# Designing a minibinder for a trafficking protein particle complex subunit

The target is a trafficking protein particle complex subunit from Triparma.

Target sequence: MSYLSLLITSRSGGLIFHTPLSPHTPPLQTNDWLRIGSTFHSLIAISKTATPTTTKEGITKVTCDNINISILSTPTGIKFYLVSDANVTNPPLNEIYAAWSDWVLKNPFYEIDMPVRGERFRREVERICGYTR

Starting binder sequence: SLEAIFDAFYDVFLDIIETFFPDNPELREELKRRLRGLKERFERSDDEDDRREIFEEVLDVFREAFGDSGYRFIYELIKAIIESFLN

Predicted structure:
Amino acid sequence: MSYLSLLITSRSGGLIFHTPLSPHTPPLQTNDWLRIGSTFHSLIAISKTATPTTTKEGITKVTCDNINISILSTPTGIKFYLVSDANVTNPPLNEIYAAWSDWVLKNPFYEIDMPVRGERFRREVERICGYTR
Amino acid sequence: SLEAIFDAFYDVFLDIIETFFPDNPELREELKRRLRGLKERFERSDDEDDRREIFEEVLDVFREAFGDSGYRFIYELIKAIIESFLN
Repeated sequence: MSYLSLLITSRSGGLIFHTPLSPHTPPLQTNDWLRIGSTFHSLIAISKTATPTTTKEGITKVTCDNINISILSTPTGIKFYLVSDANVTNPPLNEIYAAWSDWVLKNPFYEIDMPVRGERFRREVERICGYTR
Repeated sequence: SLEAIFDAFYDVFLDIIETFFPDNPELREELKRRLRGLKERFERSDDEDDRREIFEEVLDVFREAFGDSGYRFIYELIKAIIESFLN
């Protein structure tokens, strides 16, 4: 079991953070990850409108044949997408969100919905997910 | 219903093609042509089994476009979401 990537999108679907979590993560360019984040956002949003009986929290997990995507939606509209090559029963999204609060939201230079380059947050996500570079 | 599901996703499917293939107009137009043909078949169909088969053919369009590339995440997401509505 391994994690492949973490993506964080704004309320509008713009990619505000990405980090690979494995040496096997596809080596895509930054614009590709922007496109992927926007597409995740659009598909999740439209799935809510296509299903009249969706839960209040929306979709929290998408399980594919080879890929699992665990999703944490926050009250401010920011979404965390943890992509893995296995079905995980306890993804560490709450720990990642706590790290986001500690290292990003408490940063006095943080700007809402702007891309984040925080190296401390990235290192903490890598520790939580067990990735050694 | 399957009709409502297909209509809600069709515009997103076209946008995905535009987003991921900005520099390959020949591929974009081929993929759009295939999706338009599938939409027309969907609109003519009265059979729920045929309509489910059309969704599987939509997945084939995206499997061919993304299946062995670094965009495999997108195919797998599309597949999982469509299948959750079909089941």

All structures and rankings here come from computer models of the interface, so they are predictions rather than measurements.

## 1. p.Ile5Ser and p.Phe9Arg

Problem: The starting binder is the first reference. How does a variant with p.Ile5Ser and p.Phe9Arg in helix 1 compare?

Solution: It ranks lower and is discarded. Phe9 rests against target Leu43 and Ile46, and Ile5 grazes target Ala50, whereas neither replacement holds a steady contact and the binder shifts. Polar side chains probably suit this hydrophobic patch poorly.

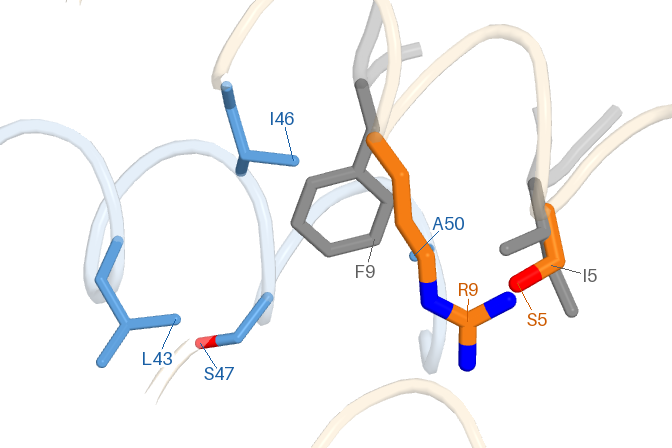
Binder p.Ile5Ser and p.Phe9Arg near target Leu43, Ile46 and Ala50, with old side chains gray, new ones orange and target residues blue. Dashes in these pictures mark polar contacts in a single prediction; the description keeps to bonds found in a majority of the models.

## 2. p.Tyr71Lys

Problem: What does p.Tyr71Lys do in the loop before helix 4?

Solution: The variant ranks higher and becomes the reference. Tyr71 hydrogen-bonds to target Asp32; Lys71 forms a salt bridge with it instead. That attraction seems to outweigh the nearby positive charge of target Arg35.

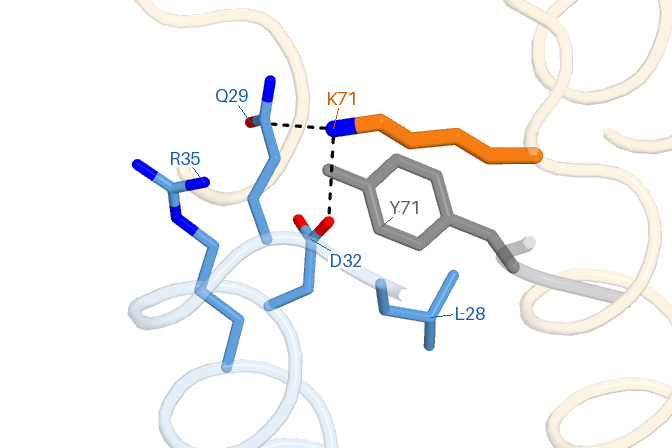
Binder p.Tyr71Lys near target Asp32 and Arg35.

## 3. p.Phe9Tyr and p.Pro22Asp

Problem: How does p.Phe9Tyr fare with the loop mutation p.Pro22Asp?

Solution: The pair ranks lower and is dropped. Tyr9 still meets target Leu43 and Ile46, and Asp22 gains a salt bridge to target Arg35, but helix 4 loses some packing. Burying the tyrosine hydroxyl may be costly, though either mutation could be responsible.

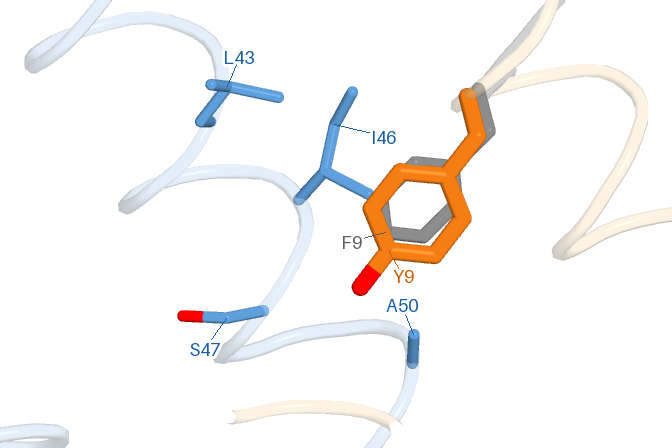
Binder p.Phe9Tyr near target Leu43 and Ile46.

## 4. p.Phe9Leu and p.Thr19Asn

Problem: What if helix 1 takes p.Phe9Leu and p.Thr19Asn?

Solution: This ranks higher, and both carry forward. Leu9 gives up target Leu43 but keeps Ile46, which binder Ala8 and Phe85 now also touch. Asn19 preserves the backbone hydrogen bond to target Arg35. A smaller hydrophobic residue at 9 may let its neighbors settle closer, but its contribution is not isolated.

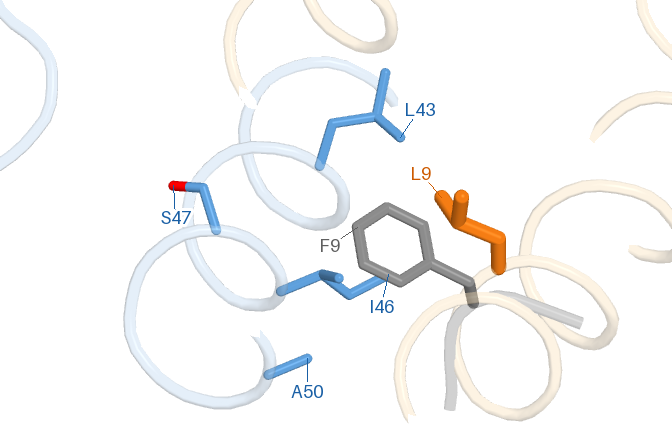
Binder p.Phe9Leu near target Leu43 and Ile46.

## 5. p.Ile5Tyr and p.Phe73His

Problem: Where does p.Ile5Tyr rank when combined with p.Phe73His in helix 4?

Solution: Far lower, so the reference stands. Phe73 nestles among target Leu4, Pro26, Trp33 and Ile67, while His73 retains only Pro26. Tyr5 moves from target Ala50 to Ile46. Polar histidine plausibly fills the hydrophobic pocket poorly, although Tyr5 may share the blame.

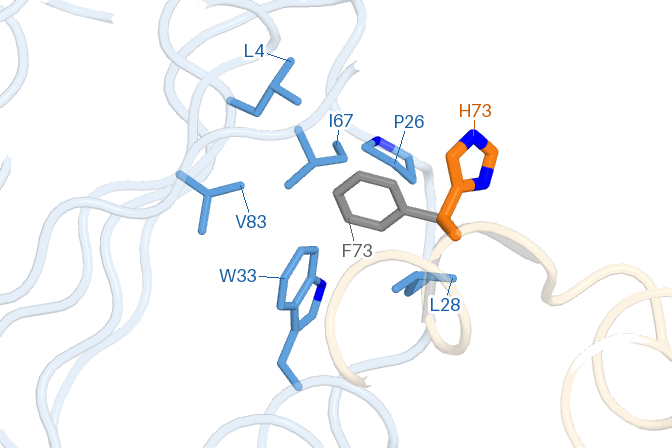
Binder p.Phe73His near target Leu4, Pro26, Trp33 and Ile67.

## 6. p.Ala8Gln and p.Ile78Phe

Problem: What follows from p.Ala8Gln in helix 1 and p.Ile78Phe in helix 4?

Solution: Ranking higher, this variant becomes the reference. Ile78 reaches only target Thr39, whereas Phe78 also covers Ile36, Phe40 and Leu43. Gln8 touches target Ile46, as alanine does. The ring's broader packing is a likely explanation, though the mutations are not tested separately.

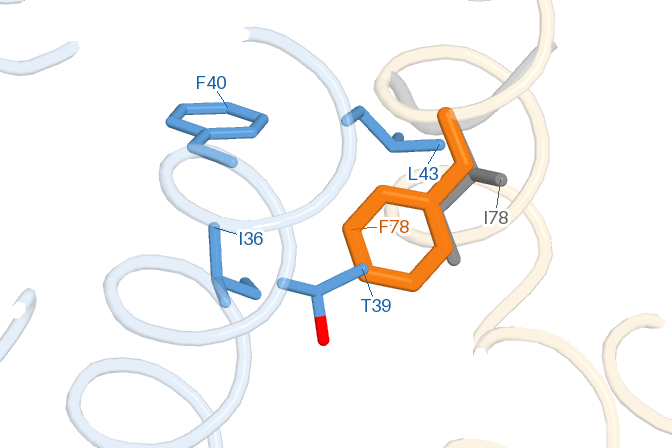
Binder p.Ile78Phe near target Ile36, Thr39, Phe40 and Leu43.

## 7. p.Glu83Arg

Problem: Does reversing a helix 4 charge with p.Glu83Arg matter?

Solution: The ranking is about the same, and Glu83 stays. Glutamate lies against target Cys64, which arginine only brushes. Neither forms a salt bridge with the target, which may explain the indifference to charge.

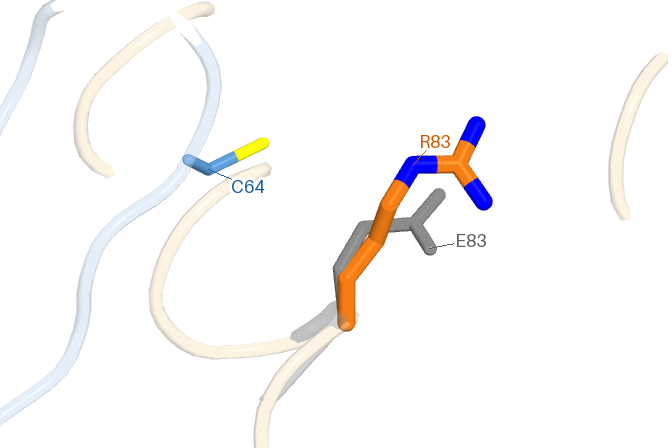
Binder p.Glu83Arg near target Cys64.

## 8. p.Gln8Trp and p.Leu77Tyr

Problem: How do p.Gln8Trp in helix 1 and p.Leu77Tyr in helix 4 fare?

Solution: They rank far lower and are rejected. Leu77 contacts target Ile36, Phe40, Ile69 and Val83; Tyr77 trades Ile36 and Val83 for Leu43 and Val62 as the binder repositions. Trp8 remains on target Ile46. Tyrosine may be too bulky and polar here, though tryptophan could also contribute.

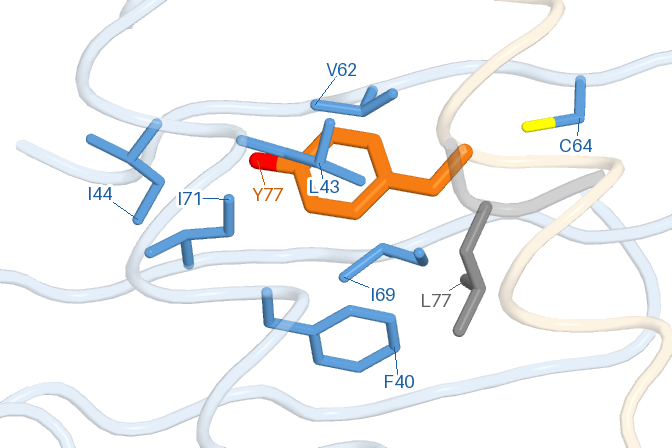
Binder p.Leu77Tyr near target Phe40, Leu43, Val62 and Ile69, with the old binder overlaid on the new pose.

## 9. p.Glu76Lys and p.Ile81Leu

Problem: What happens with p.Glu76Lys and p.Ile81Leu in helix 4?

Solution: The variant roughly ties the reference, which stays. Lys76 removes a like-charge pairing with target Asp65 and touches Ile67. Leu81 keeps target Phe40, Leu43 and Ile69 and adds Val62. Losses elsewhere, including binder Phe78 against target Leu43, may offset these gains.

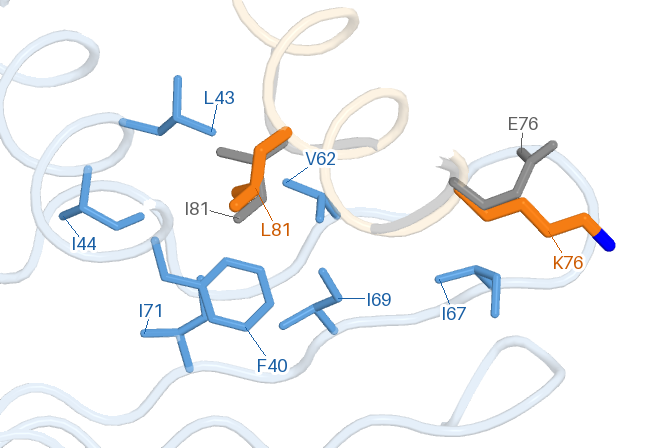
Binder p.Glu76Lys and p.Ile81Leu near target Phe40, Val62 and Ile67.

## 10. p.Arg72His and p.Glu76Lys

Problem: What if p.Glu76Lys is paired with p.Arg72His, also in helix 4?

Solution: The ranking hardly moves, and neither is kept. Position 72 has no lasting target contact either way. Lys76 touches target Ile67 and hydrogen-bonds to the Asp65 backbone. These contacts do not explain the lack of benefit.

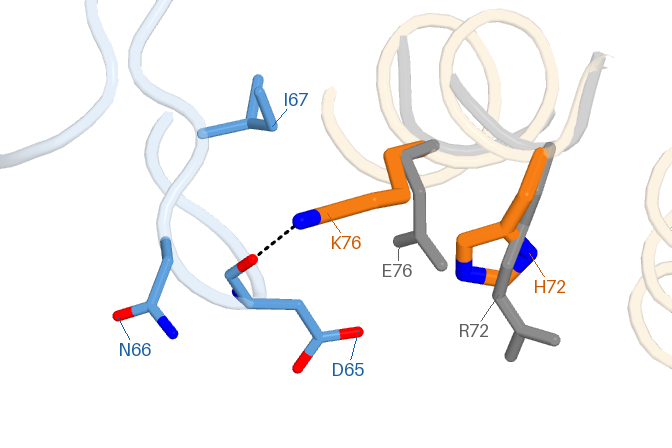
Binder p.Arg72His and p.Glu76Lys with target Asp65 and Ile67.

## 11. p.Ile74Tyr and p.Ser84Tyr

Problem: How does a variant with p.Ile74Tyr and p.Ser84Tyr in helix 4 compare?

Solution: It ranks far lower and is set aside. Tyr74 keeps target Leu28, Asp32 and Ile36, and Tyr84 extends from target Val62 to Ile59. However, Tyr74 hydrogen-bonds to target Asp32 while binder Lys71 loses its salt bridge there. Competition for that aspartate is one possible cause, and bulk at 84 another.

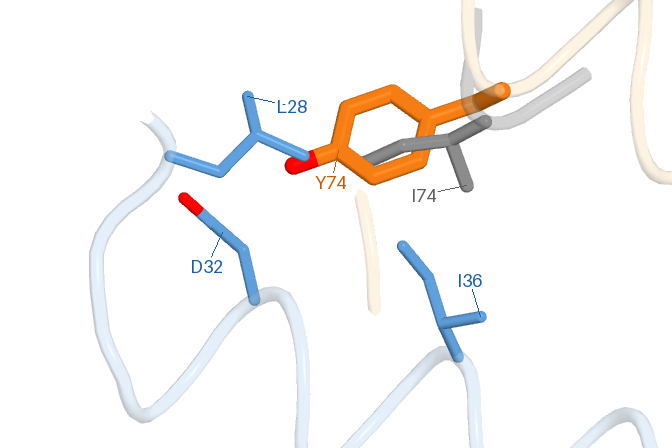
Binder p.Ile74Tyr near target Leu28, Asp32 and Ile36.

## 12. p.Ile74Val

Problem: What does p.Ile74Val do alone?

Solution: It ranks about level, so Ile74 remains. Valine lets go of target Asp32 but holds Leu28 and Ile36, suggesting that these hydrophobic contacts are the position's main job.

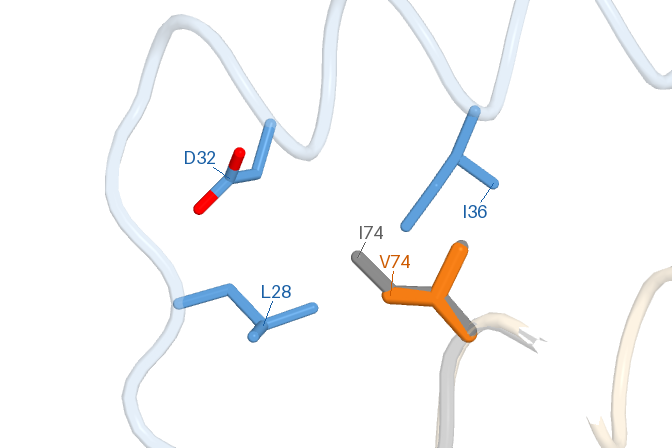
Binder p.Ile74Val near target Leu28, Asp32 and Ile36.

## 13. p.Asn19Asp and p.Ser84Ala

Problem: Do p.Asn19Asp and p.Ser84Ala alter the ranking?

Solution: Not appreciably, and the reference is retained. Ala84 meets target Val62 just as serine does, and Asp19 keeps the hydrogen bond to target Arg35. Because that bond uses the binder's backbone, it probably tolerates different side chains.

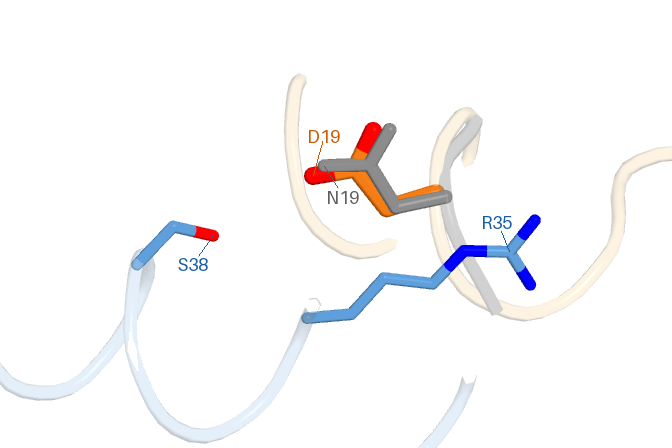
Binder p.Asn19Asp near target Arg35 and Ser38.

## 14. p.Ile5Val and p.Leu77Val

Problem: What comes of shortening side chains with p.Ile5Val and p.Leu77Val?

Solution: The result ranks lower and is not adopted. Val5 keeps target Ala50 but loses Ile46. Val77 loses target Ile36 and Val83 while gaining Ile67. One or both valines probably leave hydrophobic space underfilled.

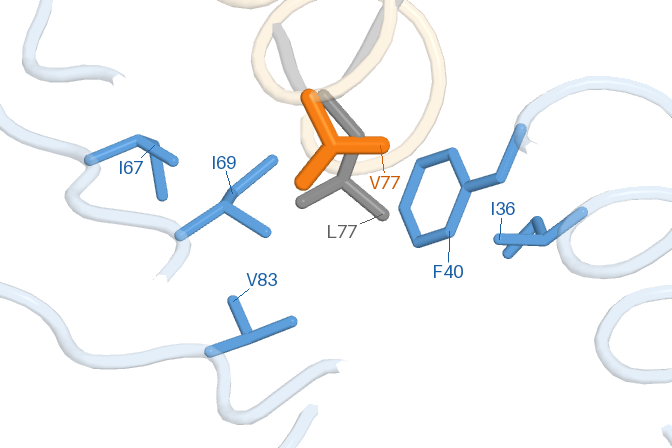
Binder p.Leu77Val near target Ile36, Phe40, Ile69 and Val83.

## 15. p.Phe20Thr

Problem: Where does p.Phe20Thr in helix 1 rank?

Solution: Far lower, so Phe20 stays. Its ring lies against target Arg35 and Ile36, whereas threonine makes no stable contact and the binder shifts. The ring appears to anchor this end of the helix.

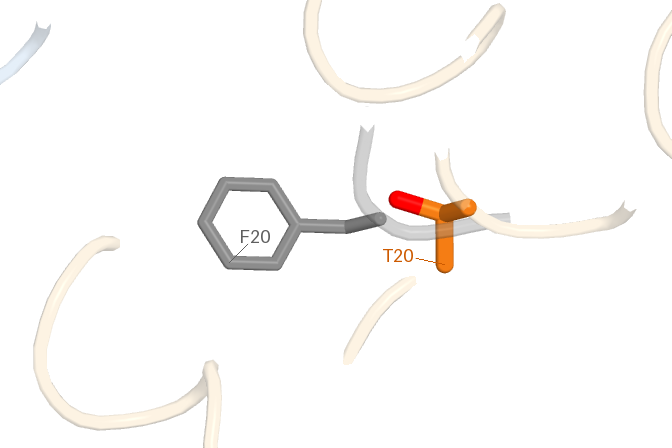
Binder p.Phe20Thr, with the old binder overlaid on the new pose and no target residue close enough to draw.

## 16. p.Phe20Val

Problem: How does a nonpolar replacement, p.Phe20Val, fare?

Solution: It also ranks far lower and is discarded. The variant cannot be placed reliably on the target, so its contacts are uncertain. A small hydrophobic side chain seemingly cannot replace the ring against target Arg35 and Ile36.

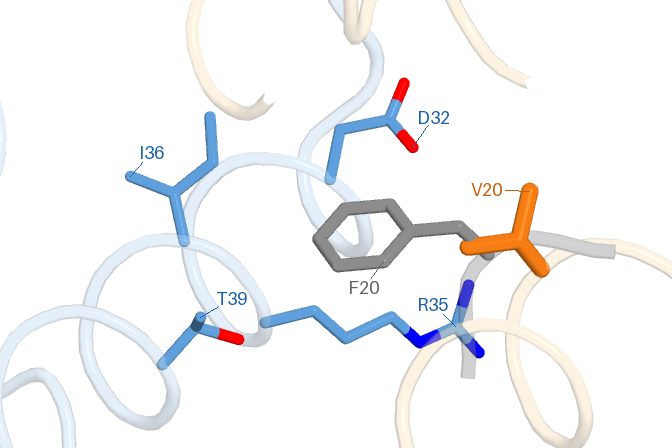
Binder p.Phe20Val overlaid on the reference pose, near target Arg35 and Ile36.

## 17. p.Ser1Gln and p.Ala80Met

Problem: What results from p.Ser1Gln at the N-terminus and p.Ala80Met in helix 4?

Solution: The pair ranks far lower and is dropped. Gln1 merely grazes target Ala50. Ala80 skims target Val62, Cys64 and Ile67, while Met80 presses against these plus Asn68 and Ile69. Meanwhile, binder Val12 loses target Leu43 and binder Leu77 loses target Val83. Methionine may prop the surfaces apart, although its effect is not isolated.

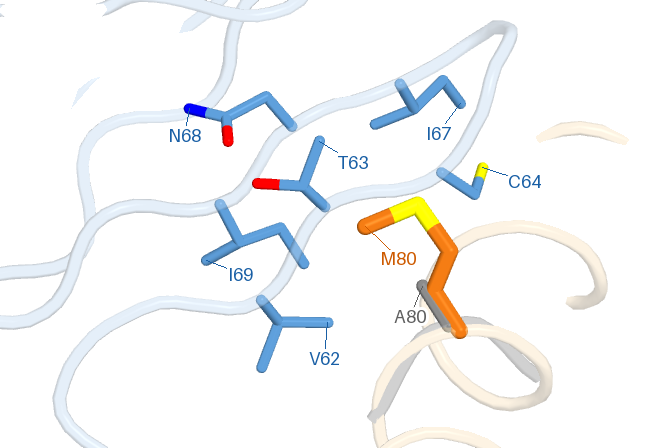
Binder p.Ala80Met near target Val62, Cys64, Ile67 and Ile69.

## What this target wants from a binder

The best design is variant 6, which ranks far higher than the start and has a confidently predicted interface. It carries p.Ala8Gln, p.Phe9Leu, p.Thr19Asn, p.Tyr71Lys and p.Ile78Phe.

Final binder sequence: SLEAIFDQLYDVFLDIIENFFPDNPELREELKRRLRGLKERFERSDDEDDRREIFEEVLDVFREAFGDSGKRFIYELFKAIIESFLN

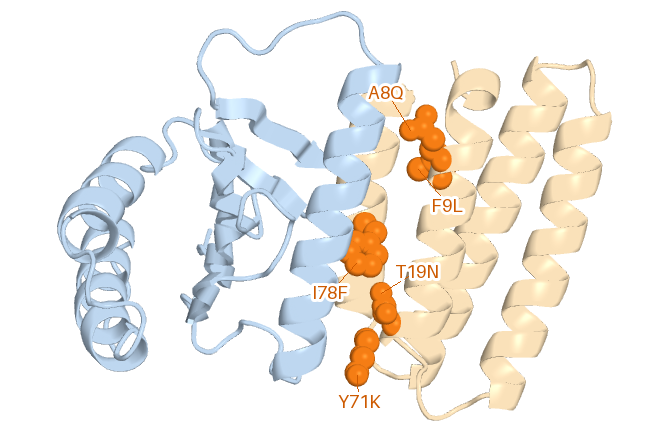
The final complex, with the target pale blue, the binder pale orange and mutated side chains as orange spheres.

The predictions favor a hydrophobic face built from helices 1 and 4, edged by polar contacts. Single mutations give the clearest support to a large ring at binder position 20, against target Arg35 and Ile36, and to a lysine at 71, paired with target Asp32. Either isoleucine or valine suits binder position 74.

Paired mutations suggest, less firmly, that the binder needs phenylalanine at 73 and 78, leucine at 9 and 77, isoleucine at 5 and a small residue at 80. Charge reversals at 76 and 83 make little predicted difference.

The models disfavor small residues at binder position 20 and, tentatively, polar ones at 9 or 73 and extra bulk at 74, 77 or 80. Added contacts are not enough in themselves, especially when they displace existing packing or the salt bridge to target Asp32.